Q: What surface of the target does the binder cover?

A: The target is the archaeal pEK499-p136 HEPN domain-containing protein. A nanobody lies across its helices with CDR1 and CDR2, while CDR3 meets a neighbouring strand. Nothing here has been made or tested; all structures and outcomes are computed.

Q: These are the sequences, each numbered sequentially rather than by an antibody scheme.

Target: MTTPIFNKNFSDADKELSIKDIEAVHSIRGRIIHLGSILENLIRIVVTKDLYEKHKKSLQIKSSYNHLSFLDNLIIFVEENKHLADIAEFKTKAEKLWNLYRNVFAHGFVYYERFETDTKDGKYKPINHIVSFNQKSGRFEFMPIHYNTTYFNIANDDFKFVIEWLEKNKYIDKLREIL

Starting nanobody: QVQLVESGGGPVEAGGSLRLSCAASGRTVWNYNLAWFRQAPGKEREFLSVLNQIDESTSIADSVKGRFTMSRDPAKITVYLQMNGLKPEDTAVYYCAAIRLNVYRDYSKPEEYDDWGQGTQVTVSS

Predicted starting complex, target first:
């Protein structure tokens, strides 16, 4: 990763201290993107191989299988598994992980801003700026989000739930058979 | 854009309780925080509570702190407003609203909100 973006008020000492935090944030970002890619590809492969033709008519899907978004593939996947325990929570957590974590970290960038209230400790609050298109008005709009340790712990717990649900319902085994 | 549908309003006696629901949907719904507002006759919309969709933390207006609580269904994109100890002055139309994630927006200001439900009437009799 290249040089972090700092505002003009950072001293050289503050920049040096902040570089360690940036490395940790990018490590976590890389892990989240990787886990999101596992989820995306598992669902897409299962849907493409087994479920698309089965559910296309009843779900009134107009797009070909190779133009389905992650969320479209998730709809088909959920329909197949609608009778299984915890399917509603699986769906909600998968949607959240995709939209609030994977997409944010895949398409955003990190910009550091100092904590408003505590310069004594040199702590810095990372800001993930997402360059996004406002579809309601057609205007370009930034979506700056502050991520912290609590958010990363929640994301980790949600990924754990989703992966364990997939394993419990034999979808990890199914992926191994397809590959 | 986010579609918002409120339910659970109605008449209630003073001292009673109600739980309002707001079902949120849309392809980008996770890019929004969800909030409750109310509007009494002849008054401006009043901020009540907002839920952070990322960590599920809530902020609640001082005027209703201790009586109103906001929460979320863990399996759905549905938020609730639990209202206890209702008073005649709580009579209003209650709105669910969505505000795009942006740490620089003031989520207590109704003009900052992107999408609104049609509202649900709460009437508290004495």
């Amino acid at each position: 990763m290249t040089t972090p973006i700092f505002n003009k008020n950072f001293s050289d000492a503050d920049k040096e201290l902040s570089i360690k935090d940036i490395e940790a944030v990018h490590s976590i970002r890389g892990r989240i993107i990787h886990l999101g890619s596992i989820l995306e590809n598992l669902i897409r492969i299962v849907v493409t191989k087994d479920l698309y033709e089965k559910h296309k008519k009843s779900l009134q899907i107009k797009s070909s299988y190779n133009h389905l978004s992650f969320l479209d593939n998730l709809i088909i996947f959920v329909e197949e598994n609608k009778h299984l325990a915890d399917i509603a929570e699986f769906k909600t957590k998968a949607e959240k992980l995709w939209n609030l974590y994977r997409n944010v970290f895949a398409h955003g960038f990190v910009y550091y801003e100092r904590f408003e209230t505590d310069t004594k400790d040199g702590k810095y609050k990372p800001i993930n700026h997402i360059v996004s298109f406002n579809q309601k008005s057609g205007r370009f709009e930034f979506m700056p989000i502050h991520y912290n340790t609590t958010y990363f712990n929640i994301a980790n717990d949600d990924f754990k739930f989703v992966i364990e649900w997939l394993e419990k319902n034999k979808y990890i085994d199914k992926l191994r058979e397809i590959l | 854009q986010v579609q918002l549908v409120e339910s659970g309003g109605g008449p209630v006696e003073a001292g009673g309780s109600l739980r309002l629901s707001c079902a949120a949907s849309g392809r980008t719904v996770w890019n929004y925080n969800l909030a409750w507002f109310r509007q009494a006759p002849g008054k401006e919309r009043e901020f009540l509570s907002v839920l952070n969709q990322i960590d599920e933390s809530t902020s609640i207006a001082d005027s209703v702190k201790g009586r109103f609580t906001m929460s979320r269904d863990p399996a759905k994109i549905t938020v609730y407003l639990q209202m206890n100890g209702l008073k005649p002055e709580d009579t209003a139309v209650y709105y669910c609203a969505a505000i795009r994630l942006n740490v620089y927006r003031d989520y207590s200001k109704p003009e900052e909100y992107d999408d609104w439900g049609q509202g649900t009437q709460v009437t508290v009799s004495s």

Each trial edits the nanobody and is compared with the reference, the best design so far. Is Arg100→Ser/Arg105→Tyr/Asp114→Leu predicted to improve on the start?

A: No, it is a large predicted step backward, with no reliable binding pose. In CDR3, Arg100 rests against the target's Glu141 and Met143, which serine may be too short to reach. The other two positions have no steady contact to lose.

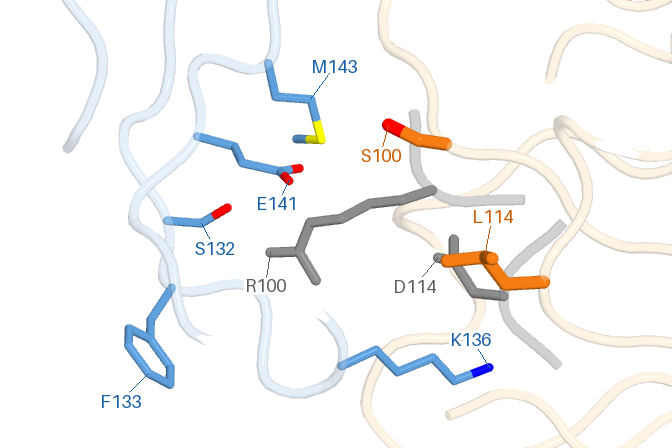
Arg100→Ser and Asp114→Leu near the target's Glu141 and Met143, with old side chains gray, new ones orange and target residues blue. Each close-up shows one of several predicted models, with close polar atoms joined by dashes; a bond that most other predictions lack is treated as absent in the text.

Q: Does Ile54→Gly/Leu101→Ile/Val103→Asp/Tyr104→His outperform the reference?

A: Yes, it is predicted to, and it becomes the reference. In CDR2, Gly54 gives up isoleucine's packing but makes a backbone hydrogen bond to target Tyr101, while neighbouring Gln53 takes over the bond to target Lys96. In CDR3, Ile101 keeps target Ile145 but loses Met143. Asp103 retains the backbone pairing with target Pro144 and adds a bond to the His146 backbone. His104 still bonds to target Glu113 and now also packs against it and Phe142. The closer fit along the strand may help, though no edit is isolated.

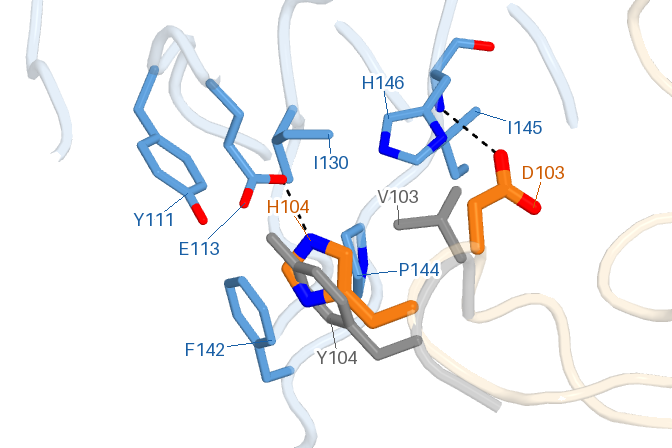
Tyr104→His and Val103→Asp beside the target's Glu113, Phe142, Pro144 and His146.

Q: How does Gln53→Pro/Arg100→Gln/Asp103→Gly rate: better, worse or equivalent?

A: A much worse binder, by prediction. Pro53 keeps the backbone bond to target Lys96, and Gln100 still meets target Met143. Gly103, however, only grazes the target's Pro144 and His146 and loses both hydrogen bonds, perhaps because glycine loosens the loop.

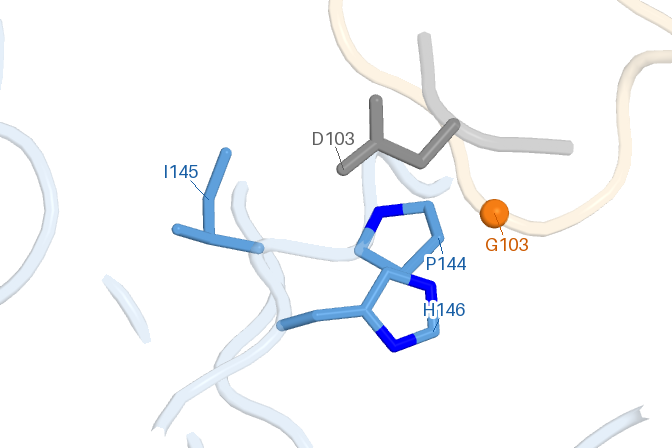
Asp103→Gly beside the target's Pro144, Ile145 and His146.

Q: Would Arg27→His/Gly54→His/Asp103→Gln bind more weakly or more strongly?

A: Far more weakly, the model predicts, and it finds no convincing pose. In the reference, CDR1's Arg27 bonds to target Ser69 and forms a salt bridge with Asp72, a job ill suited to short, mostly neutral histidine. Both other edits also disturb hydrogen-bonding positions.

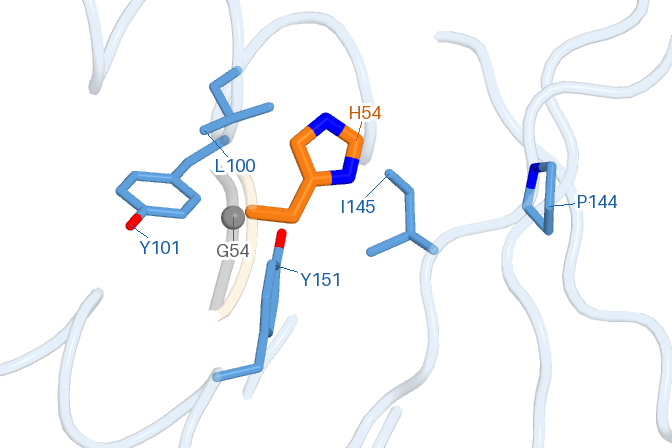
Gly54→His near the target's Leu100, Tyr101 and Tyr151.

Q: Does Trp30→His/Gln53→Ile/Glu56→Phe/His104→Ile damage the interface?

A: Yes, predicted binding suffers badly, leaving the placement uncertain. Trp30 lies along the target helix at Thr92, Glu95 and Lys96, and histidine offers less surface. Phenylalanine cannot replace Glu56's salt bridge to target Lys96, nor isoleucine His104's bond to target Glu113.

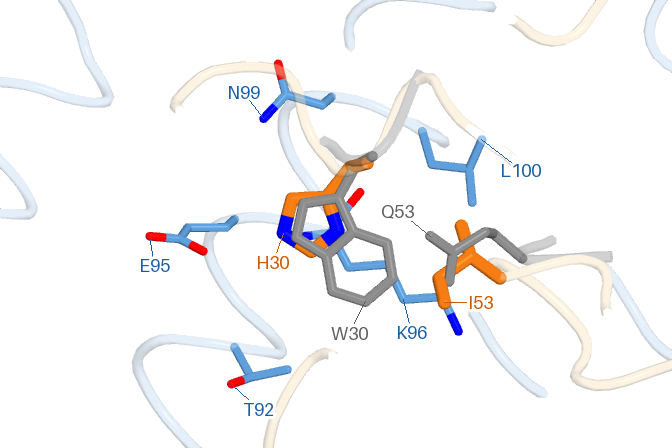
Trp30→His and Gln53→Ile, laid onto the reference pose, near the target's Thr92, Glu95 and Lys96.

Q: Is Asn31→Tyr/Gly54→Phe/Ile101→Phe an improvement?

A: No, the prediction is far worse, despite new contacts. Tyr31 bonds to target Asn99, which asparagine only brushes. Phe54 packs against the target's Leu100, Ile145 and Tyr151, and Phe101 adds Met143. But the hydrogen bonds from binder positions 53, 54 and 55 disappear, suggesting that the rings displace CDR2.

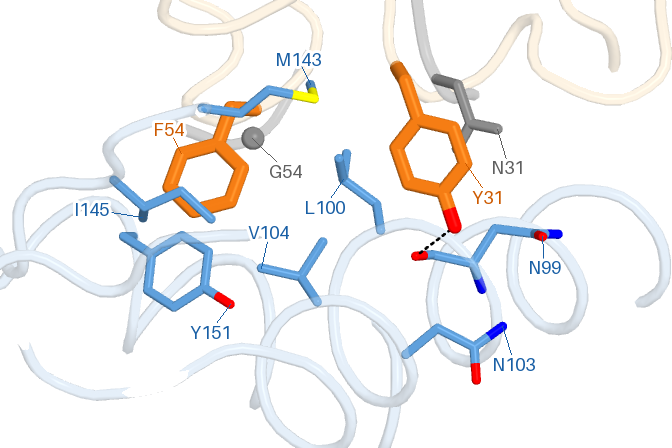
Gly54→Phe and Asn31→Tyr among the target's Asn99, Leu100, Ile145 and Tyr151.

Q: Does Arg27→Ile/Asn31→Phe/Asp55→Glu outperform the reference?

A: No, it underperforms heavily in the model, with no dependable pose. Isoleucine cannot form Arg27's salt bridge, and Phe31 adds bulk where contact is slight. Glutamate's extra length may upset Asp55's bond to target Asn148 and its fit against Thr150 and Tyr151.

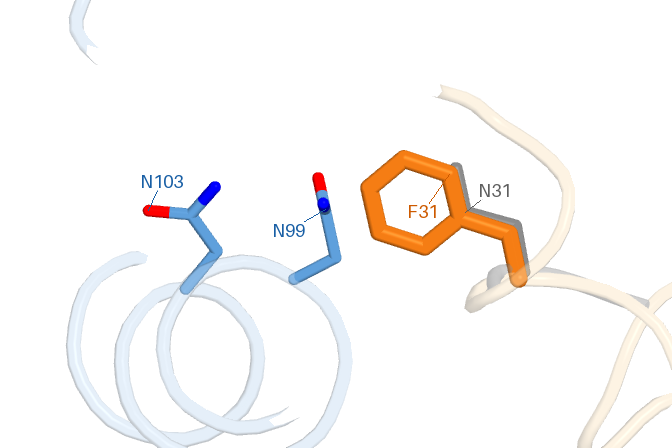
Asn31→Phe, laid onto the reference pose, near the target's Asn99 and Asn103.

Q: Is Glu56→Ile/Arg100→Ser/Ile101→Leu better, worse or equivalent?

A: Far worse, as computed, and it cannot be placed confidently. Leucine at 101 already meets target Ile145 in the starting design, so likelier causes are losing Glu56's charge beside target Lys96 and Arg100's reach to Met143.

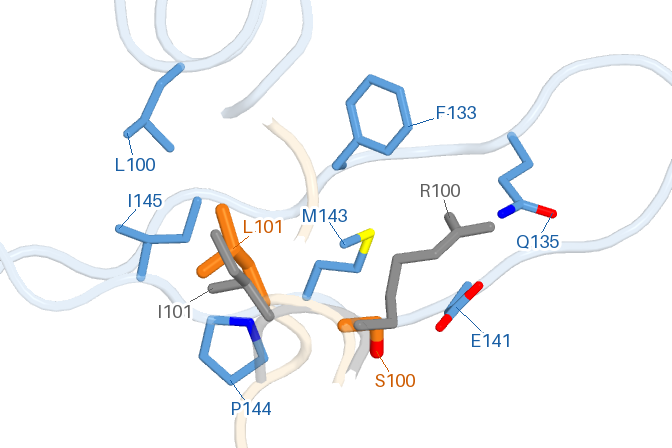
Ile101→Leu and Arg100→Ser, laid onto the reference pose, near the target's Met143 and Ile145.

Q: Would Asp55→Leu/Arg100→Phe/Ile101→Leu/Asp103→Arg weaken or strengthen binding?

A: It is expected to weaken it greatly, and no clear pose emerges. Leucine cannot make Asp55's side-chain hydrogen bond, phenylalanine puts a rigid ring by target Met143, and Arg103 brings length and opposite charge to the strand contact. Any could contribute.

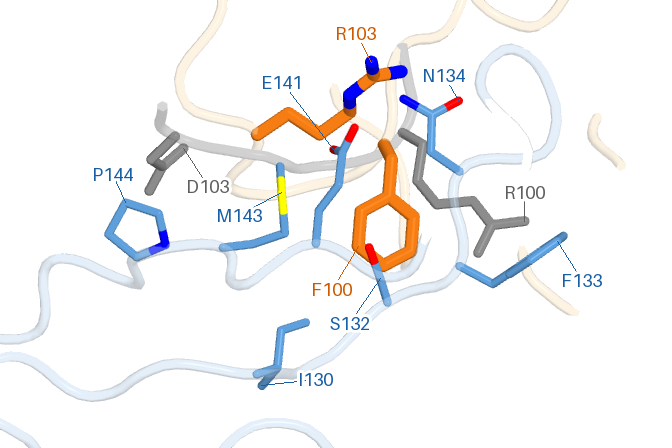
Asp103→Arg and Arg100→Phe near the target's Glu141, Met143 and Pro144.

Q: Does Asn31→Asp/Arg100→Asn/Ile101→Ala/His104→Tyr harm the interface?

A: Yes, predicted binding suffers, though less drastically. Asp31 remains marginal, and the shorter Asn100 and Ala101 scarcely reach the target's Met143 and Ile145. Tyr104 keeps the bond to target Glu113 but loses Phe142. Thinner packing along the strand is a plausible cause.

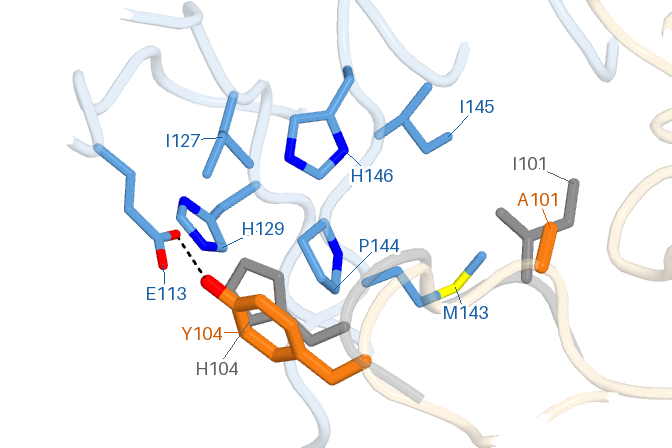
His104→Tyr and Ile101→Ala near the target's Glu113, Pro144 and Ile145.

Q: Is Arg27→His/Asn31→Ile/Asp55→Arg/His104→Asn a step forward?

A: No, it is a long step back in the predictions, without a trustworthy pose. Arg27's salt bridge is again at risk, Arg55 reverses a charge beside target Tyr151, and Asn104 lacks the ring that rests on the target's Phe142 and Pro144.

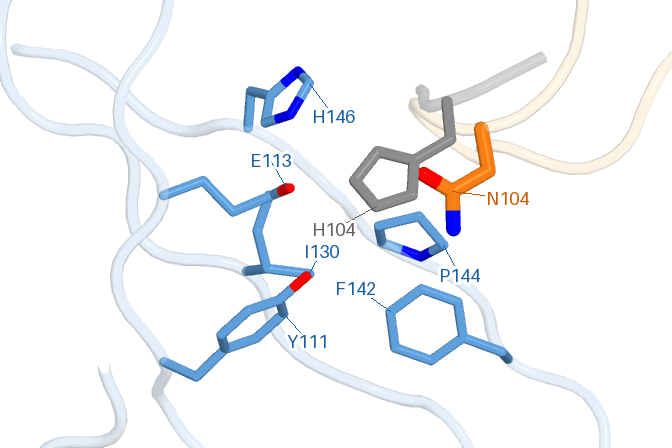
His104→Asn, laid onto the reference pose, near the target's Glu113, Phe142 and Pro144.

Q: Does Asp55→Asn/Arg100→Tyr/Asp103→Tyr/His104→Val bind better than the reference?

A: No, it is predicted to fall far short, and its position is unresolved. Asn55 is a mild change, but two tyrosines may crowd the target strand, and valine's side chain cannot bond to target Glu113.

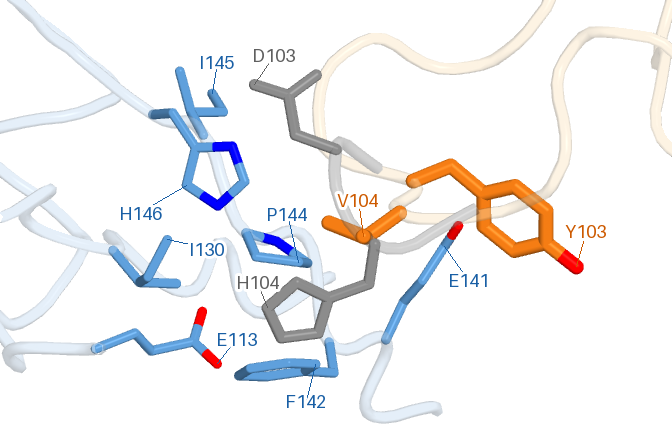
Asp103→Tyr and His104→Val, laid onto the reference pose, near the target's Glu113, Pro144 and His146.

Q: What is the verdict on Gly54→Ile/Asp103→Pro/His104→Trp?

A: A far worse predicted binder, with no credible pose. Ile54 merely restores the starting residue. Proline, though, lacks the backbone NH that pairing with target Pro144 may need, and tryptophan may overfill His104's site.

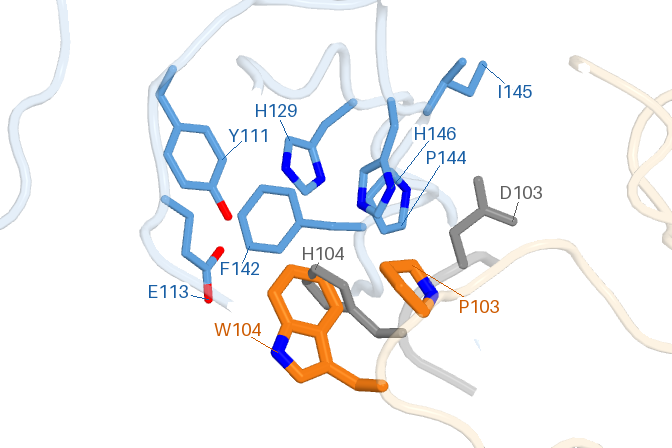
His104→Trp and Asp103→Pro near the target's Glu113, Phe142 and Pro144.

Q: Would Gly54→Asp/Asp55→Glu/Asn102→Ser bind more weakly or more strongly?

A: Much more weakly, by prediction, with the pose left in doubt. Asp54 brings charge toward the target's nonpolar Leu100, and Glu55 lengthens an acidic neighbour. Serine may be too short for Asn102's bond to the backbone of target Phe142.

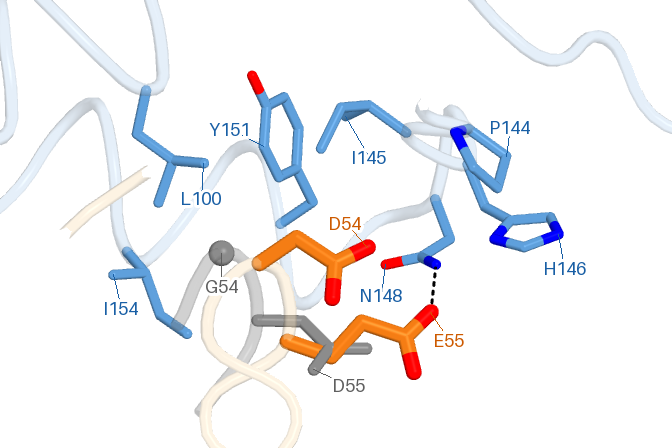
Gly54→Asp and Asp55→Glu near the target's Leu100, Asn148 and Tyr151.

Q: Does Gly54→Ser/Arg100→Ser/Ile101→Val/Asp103→Ser damage the interface?

A: Yes, severely in the model, which settles on no firm pose. Three CDR3 side chains shrink together, probably reducing contact from target Met143 to His146. Any effect of serine on Gly54's backbone bond cannot be separated from that.

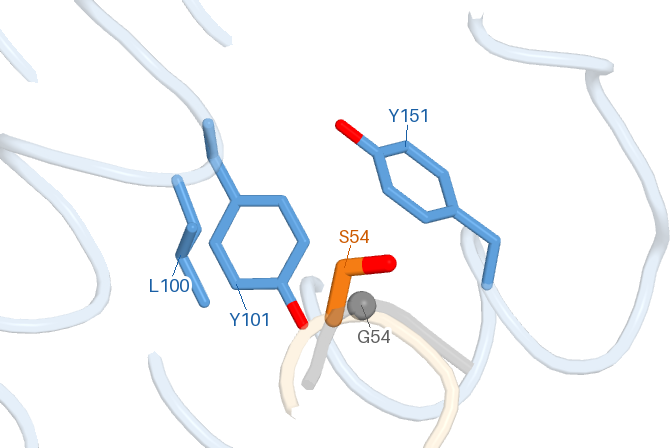
Gly54→Ser near the target's Leu100, Tyr101 and Tyr151.

Q: Is Val29→Phe/Ser57→Lys/Ile101→Leu an improvement?

A: Yes, a predicted improvement, and it becomes the reference. The contacts at these positions do not explain why. Position 29 has no steady target contact before or after, Lys57 only skims target Thr150, and Leu101 meets target Ile145 as isoleucine does. Two hydrogen bonds even disappear: Asp55 to target Asn148, and framework Ala75 to target Thr92.

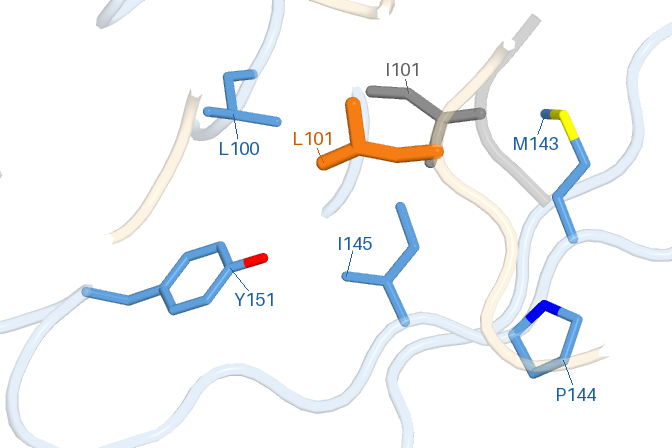
Ile101→Leu beside the target's Leu100, Met143 and Ile145.

Q: Which design comes out best overall?

A: That one, with a confidently modelled interface and far better predicted binding than the start. It carries Val29→Phe/Ile54→Gly/Ser57→Lys/Val103→Asp/Tyr104→His, with position 101 back at leucine.

Final nanobody: QVQLVESGGGPVEAGGSLRLSCAASGRTFWNYNLAWFRQAPGKEREFLSVLNQGDEKTSIADSVKGRFTMSRDPAKITVYLQMNGLKPEDTAVYYCAAIRLNDHRDYSKPEEYDDWGQGTQVTVSS

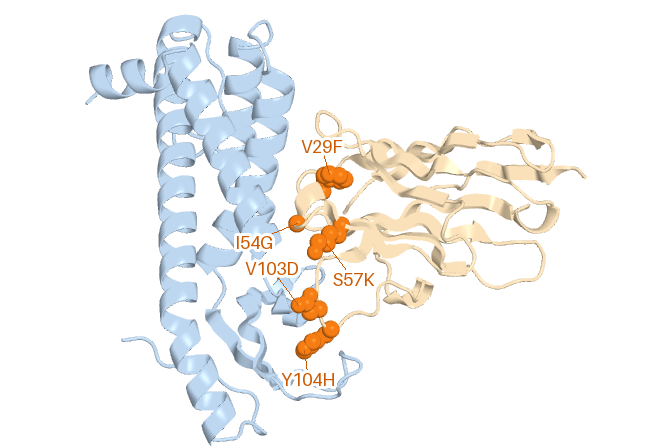
The final complex, with the target pale blue, the binder pale orange and side chains that differ from the start as orange spheres.

Q: What does this target want from a binder?

A: The predictions favor a CDR3 fitted closely to the target strand: long Arg100 against Met143, aliphatic Leu101 against Ile145, and Asn102 bonding to Glu141 and the Phe142 backbone. Binder Asp103 pairs its backbone with target Pro144 and bonds to His129 and His146. His104 supplies a compact polar ring for target Glu113 and Phe142, and Arg105 a positive charge for Glu141.

Across the helices, they favor binder Arg27 opposite target Asp72 and Glu56 opposite target Lys96. Trp30's broad ring covers the helix carrying Lys96, Asn31 bonds to target Asn99, and Asn52 and Asp55 meet target Tyr151. Glycine suits binder position 54 in this setting.

They disfavor removing those salt bridges, shortening the CDR3 side chains at 100 and 101, replacing Asp103, and adding bulk at 54 even when it gains packing. Since every trial combines edits, these preferences are inferences, and no single residue is shown to be indispensable.